The starting design is a 91-residue minibinder modelled against a putative pterin-4-alpha-carbinolamine dehydratase from the Terrabacteria group. Every structure here is computed, and every gain or loss in binding is a prediction rather than a measurement.

Target sequence: MENLLQENCIPCHGGVSPISEEEIKQYKPQIPDWSIINQENSSYLERCYQLSDFATALVLAQKIGEVAEKQGHHPTLIVEWGKLTVQWWTHAINGLHRNDFIMARKTDQILQEL

Starting binder: SAAARRREIYRAIYKLLLIAARRARRPENRAKIEEAAARFAEAERNGEPVPEDEIELEGPEERPISFHLDPDGDEEKHRAVINLPRRPDDQ

Co-folded model of the target and the binder:
Amino acid sequence: MENLLQENCIPCHGGVSPISEEEIKQYKPQIPDWSIINQENSSYLERCYQLSDFATALVLAQKIGEVAEKQGHHPTLIVEWGKLTVQWWTHAINGLHRNDFIMARKTDQILQEL
Amino acid sequence: SAAARRREIYRAIYKLLLIAARRARRPENRAKIEEAAARFAEAERNGEPVPEDEIELEGPEERPISFHLDPDGDEEKHRAVINLPRRPDDQ
């Protein structure tokens, strides 16, 4: 079992299988505060961070964007006063891939370092 | 200070828009995002408010980038939704 924080995203080619239930059982404990959201033919990981104000949430979003750039895997970021909502999913498969879990774990690390 | 706080916000938005522009597949999307980024860079330098903006991106896979920055500077009313575009070779 790999430590998600130590892993890097890999290119997701067409035809790649979505993450399995067995893989979720292995990875989910490393990101316990993230929700798996299932909606009509789509799935994504989501976490809401409670923060002090708008500027703090926006700066955190910017730092997540920089890590996303390095890893080649990009999120939806919703910035509000005192709250940052982060969503990860893999568009090529319209669902969840190992990369999404890697990014969720790295997102948590950015928050811890603030 | 309020001015330093405002510059911090504009700079963070600018950096996010640069990331989005570098990832845009379509030249028209890149141009739209770069134009928005230029507005925030100018606002950082001169302190002028940036109006509310929504950047509609072309392509069925793309979602818009939007900002609502209260004209009176009330941060409790600010909101941003940033859907960073994906490069074809990344996913």
């Amino acid at each position: 079992m790999e430590n998600l924080l130590q892993e890097n995203c890999i290119p997701c080619h067409g035809g790649v299988s979505p993450i399995s239930e067995e893989e979720i059982k292995q990875y989910k404990p490393q990101i316990p505060d993230w929700s798996i959201i299932n909606q009509e033919n789509s799935s994504y990981l989501e976490r809401c961070y409670q923060l002090s104000d708008f500027a703090t949430a926006l700066v955190l979003a910017q730092k997540i964007g920089e890590v996303a750039e390095k890893q080649g895997h990009h999120p939806t970021l919703i910035v509000e006063w005192g709250k940052l909502t982060v969503q990860w999913w893999t568009h090529a498969i319209n669902g969840l891939h190992r990369n999404d879990f890697i990014m969720a774990r790295k997102t948590d690390q950015i928050l811890q370092e603030l | 200070s309020a001015a330093a706080r405002r510059r911090e916000i504009y700079r963070a938005i600018y950096k996010l828009l640069l990331i989005a522009a570098r990832r845009a597949r379509r030249p028209e999307n890149r141009a739209k995002i770069e134009e928005a980024a230029a507005r925030f860079a100018e606002a950082e330098r001169n302190g002028e408010p940036v109006p509310e903006d929504e950047i509609e991106l072309e392509g069925p896979e793309e979602r818009p980038i939007s900002f609502h920055l209260d004209p009176d500077g009330d941060e409790e009313k600010h909101r941003a939704v940033i859907n960073l575009p994906r490069r074809p070779d990344d996913q």

The binder's first helix lies along a target helix, setting Ile9, Ala12 and Ile13 against target Leu58. Its second strand pairs with a target strand through backbone hydrogen bonds, from binder Ala80 to target Val79 and from binder Ile82 to target Leu77. The flanking loops reach target Phe54, Trp81, Trp89 and His91. Each candidate is made from and compared with the template, the best design so far.

## Candidate 1

What happens with I19M in the first helix and I82V in the pairing strand?

The pair is predicted to be neutral, so the template stays. Binder Met19 still covers target Gly65 and Glu66, though it no longer meets Glu69. Binder Val82 keeps the hydrogen bond to target Leu77, which is made by the backbone and needs no particular side chain.

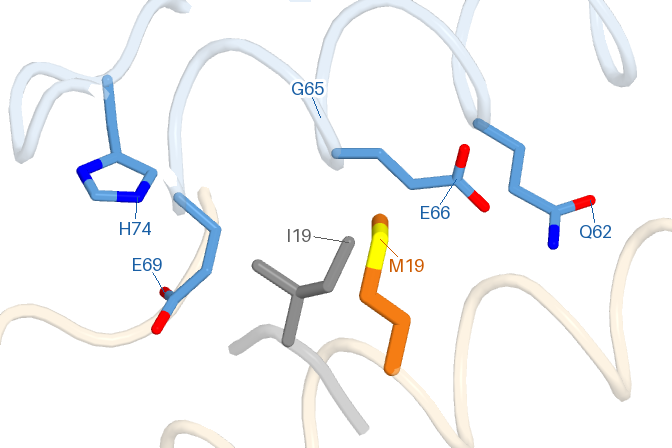
I19M near target Gly65, Glu66 and Glu69, with the old side chain gray, the new one orange and target residues blue. Dashes in these pictures mark polar contacts in a single prediction; only those that persist from model to model count as bonds in the text.

## Candidate 2

How do E44L in the second helix and A80G in the strand fare?

They score about level with the template and are not kept. Binder position 44 has no lasting target contact as either residue. Binder Gly80 lacks alanine's methyl group but preserves the backbone pairing with target Val79.

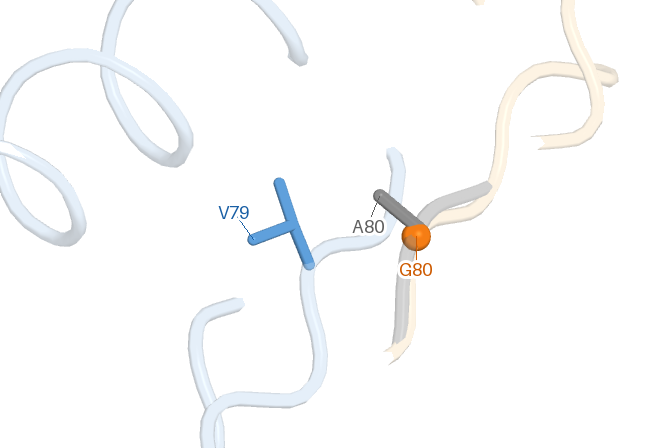
A80G beside target Val79.

## Candidate 3

What follows from R5N and I19E, both in the first helix?

Predicted affinity is lower, and both are dropped. Binder Asn5 loses arginine's salt bridge to target Asp53 and only grazes Ala55. Binder Glu19 gives up isoleucine's packing along the target helix and brings a negative charge near target Glu69. Either change could contribute, and repulsion from this acidic patch is a plausible cost.

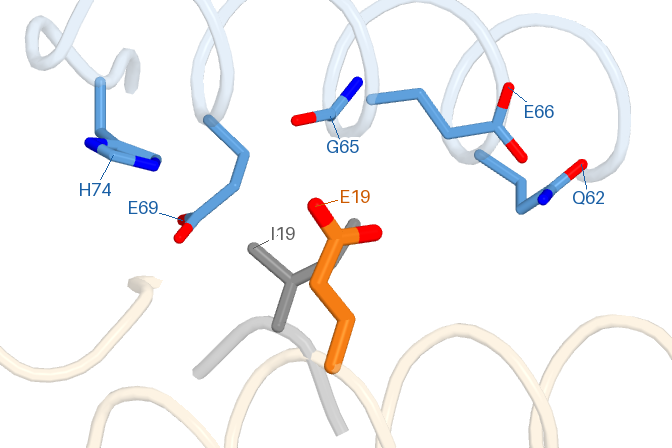
I19E near target Gly65, Glu66 and Glu69.

## Candidate 4

What is the effect of two charge reversals, R5E in the first helix and E76R in the loop before the strand?

This candidate scores above the template and replaces it. Binder Glu5 stays against target Ala55 without the Asp53 salt bridge, so that bridge appears dispensable. Binder Arg76 rests on target Trp81 as glutamate did, and a cation may suit the aromatic ring better. Nearby, binder Glu75 gains hydrogen bonds to the backbone of target Phe54 and Ala55, although binder Arg63 leaves target Trp89. Neither change can be credited alone.

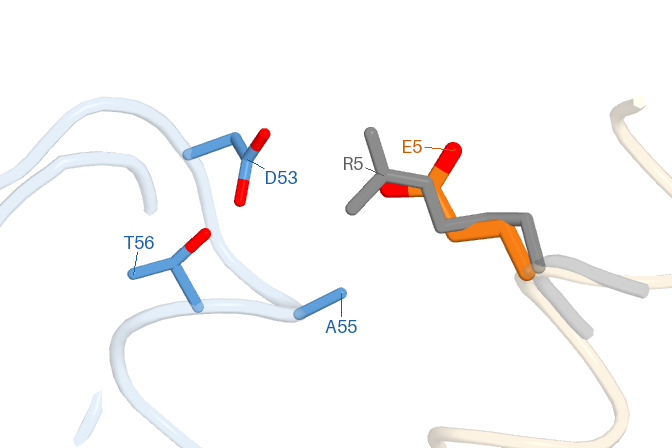
R5E near target Asp53, Ala55 and Thr56.

## Candidate 5

How does I82V do alongside P85G, in the loop after the strand?

The combination is computed to be favorable and becomes the template. Binder Val82 retains its bond to target Leu77. Where Pro85 had no stable contact, Gly85 brushes target His74, Pro75 and His91, and neighboring binder Leu84 gains a backbone hydrogen bond to target Pro75. Removing proline's rigid ring may let the pairing extend. Binder Arg63 also returns to target Trp89, while contacts from binder Leu16 to target Ala61 and binder Arg86 to target His91 lapse.

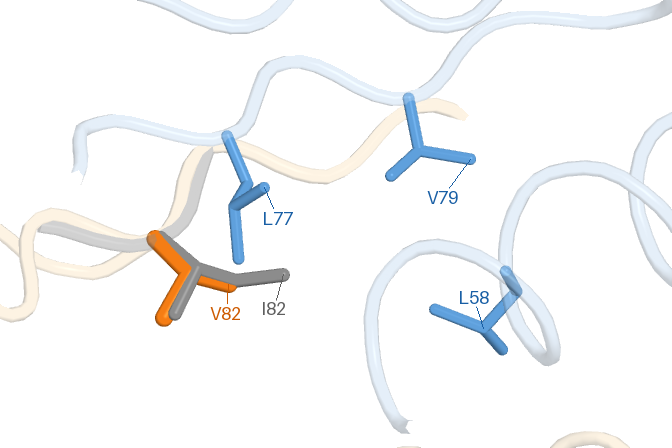
I82V near target Leu58, Leu77 and Val79.

## Candidate 6

What do K15T and R23Q do in the first helix?

They are predicted to be deleterious, and the template stands. Binder Thr15 still meets target Gln62, and binder Gln23 keeps both packing and a hydrogen bond with target His74. The contacts do not explain the decline, though removing positive charges near the acidic target helix might.

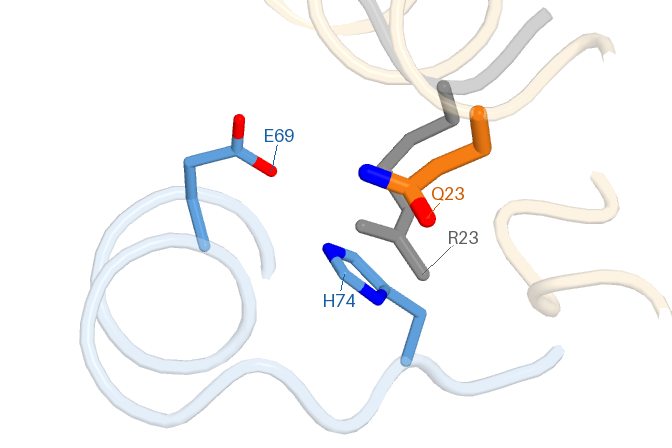
R23Q beside target Glu69 and His74.

## Candidate 7

Where does a candidate with R22K in the first helix and L84P after the strand land?

It scores far below the template and is discarded. Binder Lys22 makes only slight contact with target Glu69, where arginine formed a salt bridge. Binder Pro84 loses leucine's packing against target His74 and Pro75, along with the backbone bond to Pro75. Proline has no amide hydrogen to donate and restricts the chain, which probably accounts for part of the loss.

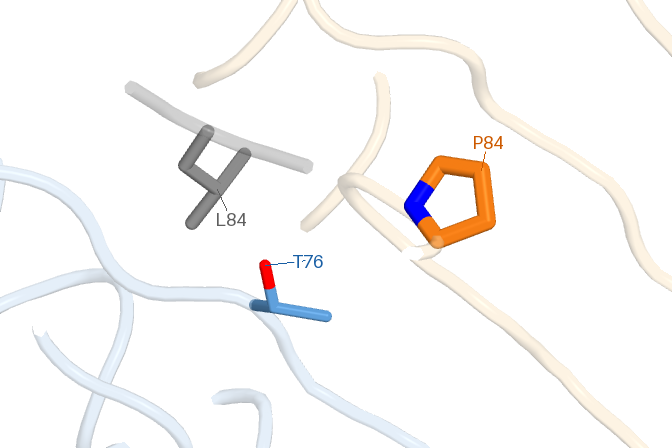
L84P near target Thr76, with the old binder laid onto the new pose.

## Candidate 8

What comes of I19R in the first helix with R63L in a loop?

The result is computed to be unfavorable, so neither is kept. Binder Arg19 maintains contact with target Gly65 and Glu66 and adds a hydrogen bond to the Gly65 backbone, but binder Arg22 loses its salt bridge to target Glu69. Binder Leu63 stays on target Trp89 yet cannot reproduce arginine's hydrogen bond to Thr76. The lost polar contacts may outweigh the new one.

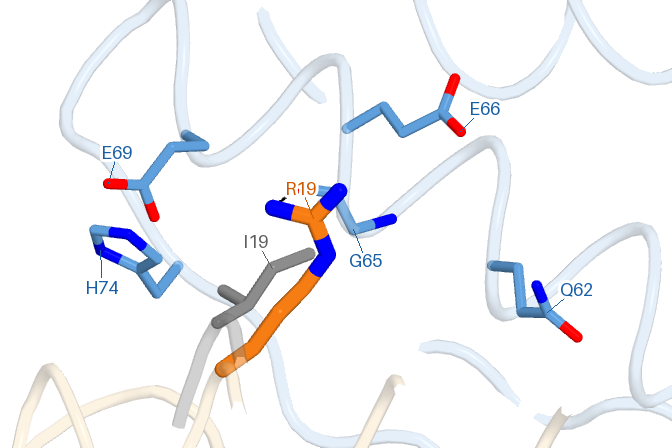
I19R near target Gly65, Glu66 and Glu69.

## Candidate 9

How does the design respond to R23W in the first helix and R79L in the strand?

Predicted affinity is much lower, and the template is retained. Binder Trp23 keeps the contacts with target His74 and adds others with Glu69 and Gly72. Binder Leu79 still touches target Glu80 but cannot form arginine's salt bridge. Extra contact seems not to compensate for removing positive charges beside target glutamates, though the two changes cannot be separated.

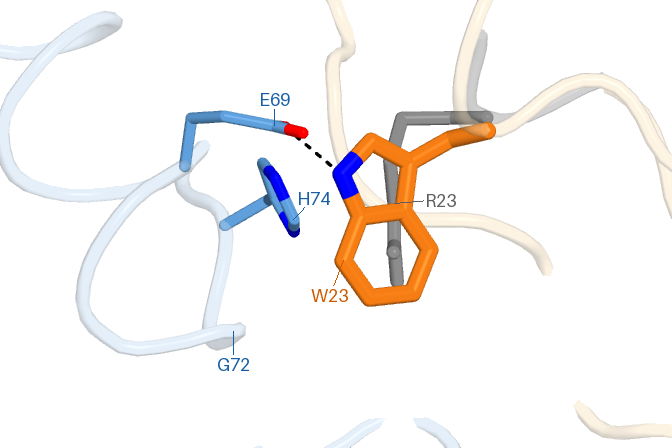
R23W among target Glu69, Gly72 and His74.

## Candidate 10

What about E8R in the first helix with G85A after the strand?

Predicted affinity is essentially unchanged, as is the template. Binder Arg8 trades glutamate's packing against target Val59 for glancing contacts with Ala55, Thr56 and Val59. Binder Ala85 skims target His74 and Pro75 much as glycine does, suggesting that this position does not strictly need glycine.

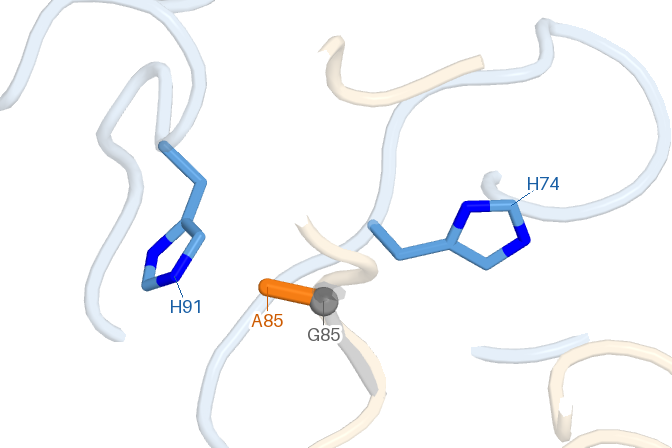
G85A near target His74 and His91.

## Candidate 11

And if E8R comes with the loop change R76P?

This pair is predicted to be strongly deleterious and is set aside. Binder Arg8 again makes only light contact with target Ala55 and Val59. Binder Pro76 remains on target Trp81, but binder Glu75 loses its hydrogen bond to the target Ala55 backbone. Since E8R is tolerated in candidate 10, suspicion falls on the proline, which removes a charge and may distort the loop.

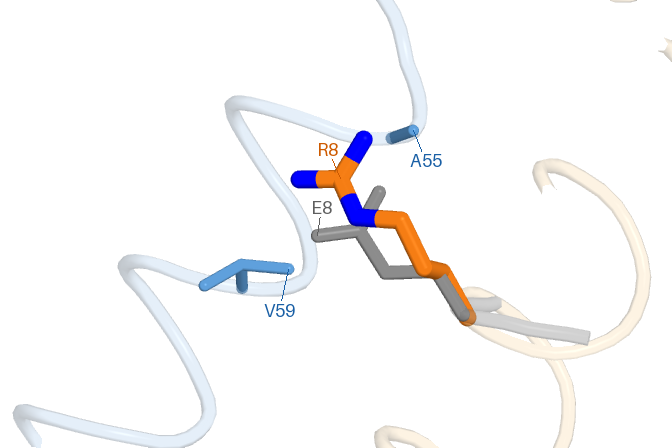
E8R beside target Ala55 and Val59.

## Candidate 12

What results from V82L in the strand and L84K just beyond it?

The candidate scores far below the template and goes no further. Binder Leu82 preserves the pairing with target Leu77. Binder Lys84 finds new hydrogen bonds to target His74, Thr76 and Trp89 but loses the backbone bond to Pro75. Bonds from binder Asn83 to target Thr76 and binder Glu75 to target Phe54 also disappear. A charged side chain in leucine's place may pull the end of the strand out of position.

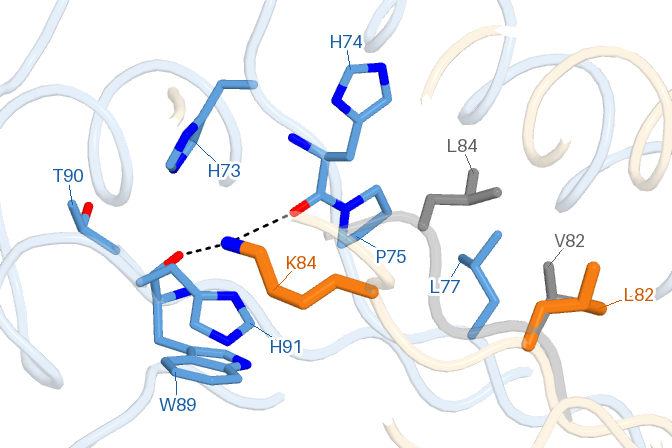
L84K and V82L near target His74, Pro75, Leu77 and Trp89.

## Candidate 13

How do two aromatic changes, L16F in the first helix and R63W in a loop, turn out?

Together they are computed to be unfavorable and are dropped. Binder Phe16 reaches beyond target Gln62 to Leu58, Ala61 and Leu77. Binder Trp63, however, loses arginine's hold on target Thr76 and Trp89, and binder Val81 parts from target Ile78. As in candidate 8, replacing Arg63 accompanies a decline, hinting that its hydrogen bond is useful.

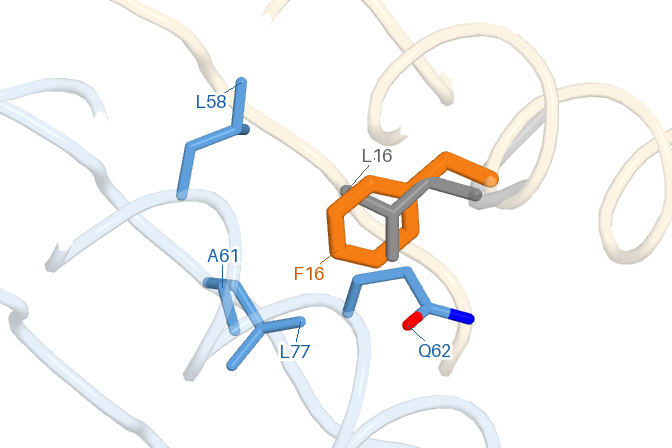
L16F among target Leu58, Ala61, Gln62 and Leu77.

## Candidate 14

What do I33L in the second helix and P88D in the tail bring?

Predicted affinity is higher, making this the new template. Binder position 33 has no persistent target contact before or after, and binder Asp88 gives up proline's contacts with target His91 and Ala92. Binder Asp90 newly settles against target Cys12, while binder Glu75 loses its bond to target Ala55 and binder Val81 leaves target Ile78. The tail may rearrange, but these contacts do not clearly explain the gain.

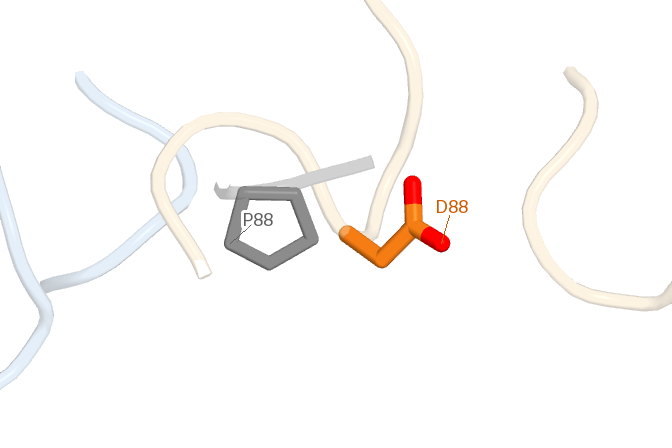
P88D, with the old binder laid onto the new pose and no target residue close enough to draw.

## Candidate 15

What is the outcome of A80L in the strand and D90M in the tail?

They score below the template and are not adopted. Binder Leu80 makes the same contacts with target Val79 as alanine. Binder Met90 moves to target Pro11, leaving aspartate's place by Cys12 and Ala92, and binder Arg86 loses a backbone hydrogen bond to target His91. Binder Glu8 and Ala12 also separate from target Val59, so the cost may be spread across the interface.

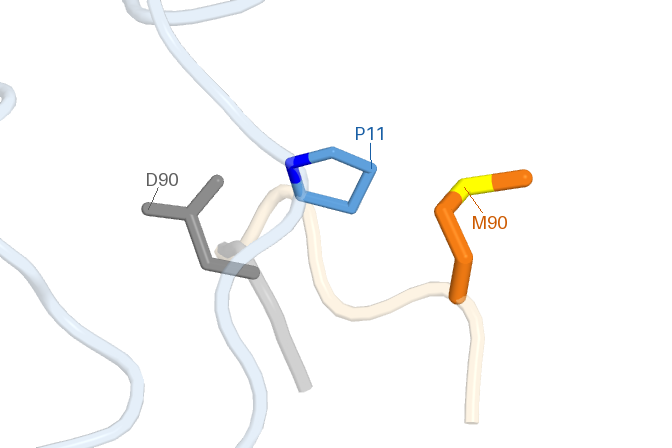
D90M beside target Pro11, with the old binder laid onto the new pose.

## Candidate 16

How do K77V and H78Y, just before the strand, compare with the template?

They are predicted to be deleterious, so the template holds. Binder position 77 has no regular target partner in either form, and binder Tyr78 lies against target Phe54 as histidine does. The contacts leave this decline unexplained.

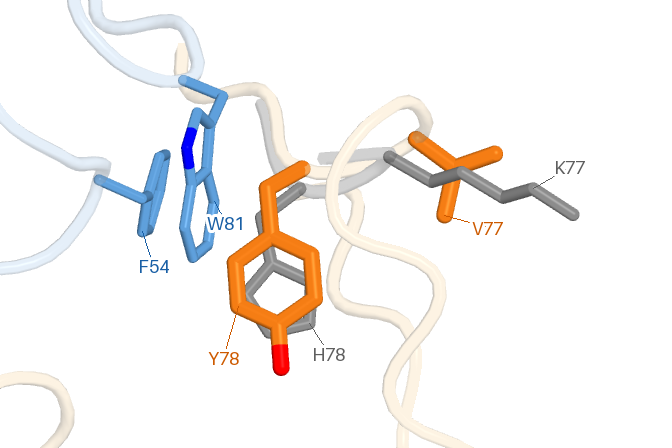
H78Y and K77V near target Phe54 and Trp81.

## Candidate 17

What happens when H78E is combined with V82I, which restores the original strand residue?

The effect is computed to be neutral, and neither change is kept. Binder Glu78 still meets target Phe54, binder Ile82 keeps the backbone bond to target Leu77, and binder Glu75 regains its bond to target Ala55. With candidate 1, this suggests that valine and isoleucine serve about equally at position 82.

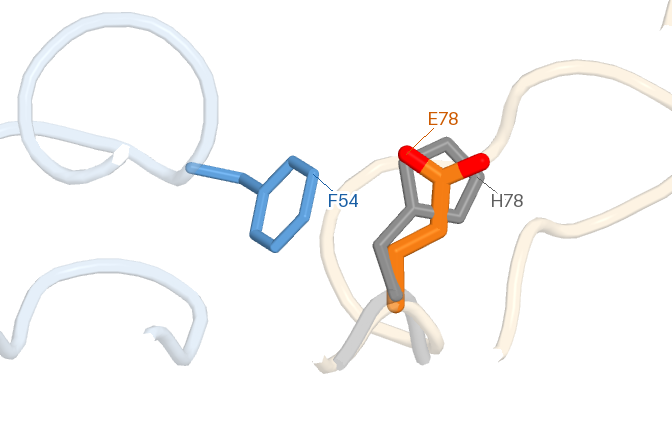
H78E beside target Phe54.

## The resulting design

The best design is candidate 14, which carries R5E, I33L, E76R, I82V, P85G and P88D. It scores far above the starting design, and its interface is predicted with confidence.

Final binder: SAAAERREIYRAIYKLLLIAARRARRPENRAKLEEAAARFAEAERNGEPVPEDEIELEGPEERPISFHLDPDGDERKHRAVVNLGRRDDDQ

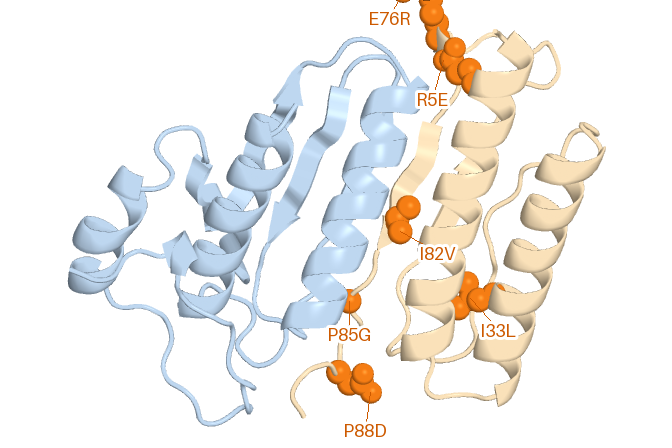
The whole final complex, with the target pale blue, the binder pale orange and side chains that differ from the start as orange spheres.

## What the target wants

Because the changes come in pairs, preferences at single positions are inferences. The predictions favor a binder helix whose nonpolar Ile9, Ala12 and Ile13 cover target Leu58, with isoleucine or methionine at binder position 19 over target Gly65 and Glu66. Beside it, they favor unbroken backbone pairing from binder positions 80, 82 and 84 to target Val79, Leu77 and Pro75. That arrangement goes with valine or isoleucine at 82, leucine at 84 and a small residue at 85.

They also favor keeping binder Arg23 by target His74, Arg63 by target Thr76 and Trp89, Arg76 on target Trp81 and Arg79 opposite target Glu80, along with aspartates at binder positions 88 and 90. They disfavor a charge at binder position 19, proline at 76, proline or lysine at 84, and exchanging those arginines for hydrophobic residues, even when the replacement touches more of the target.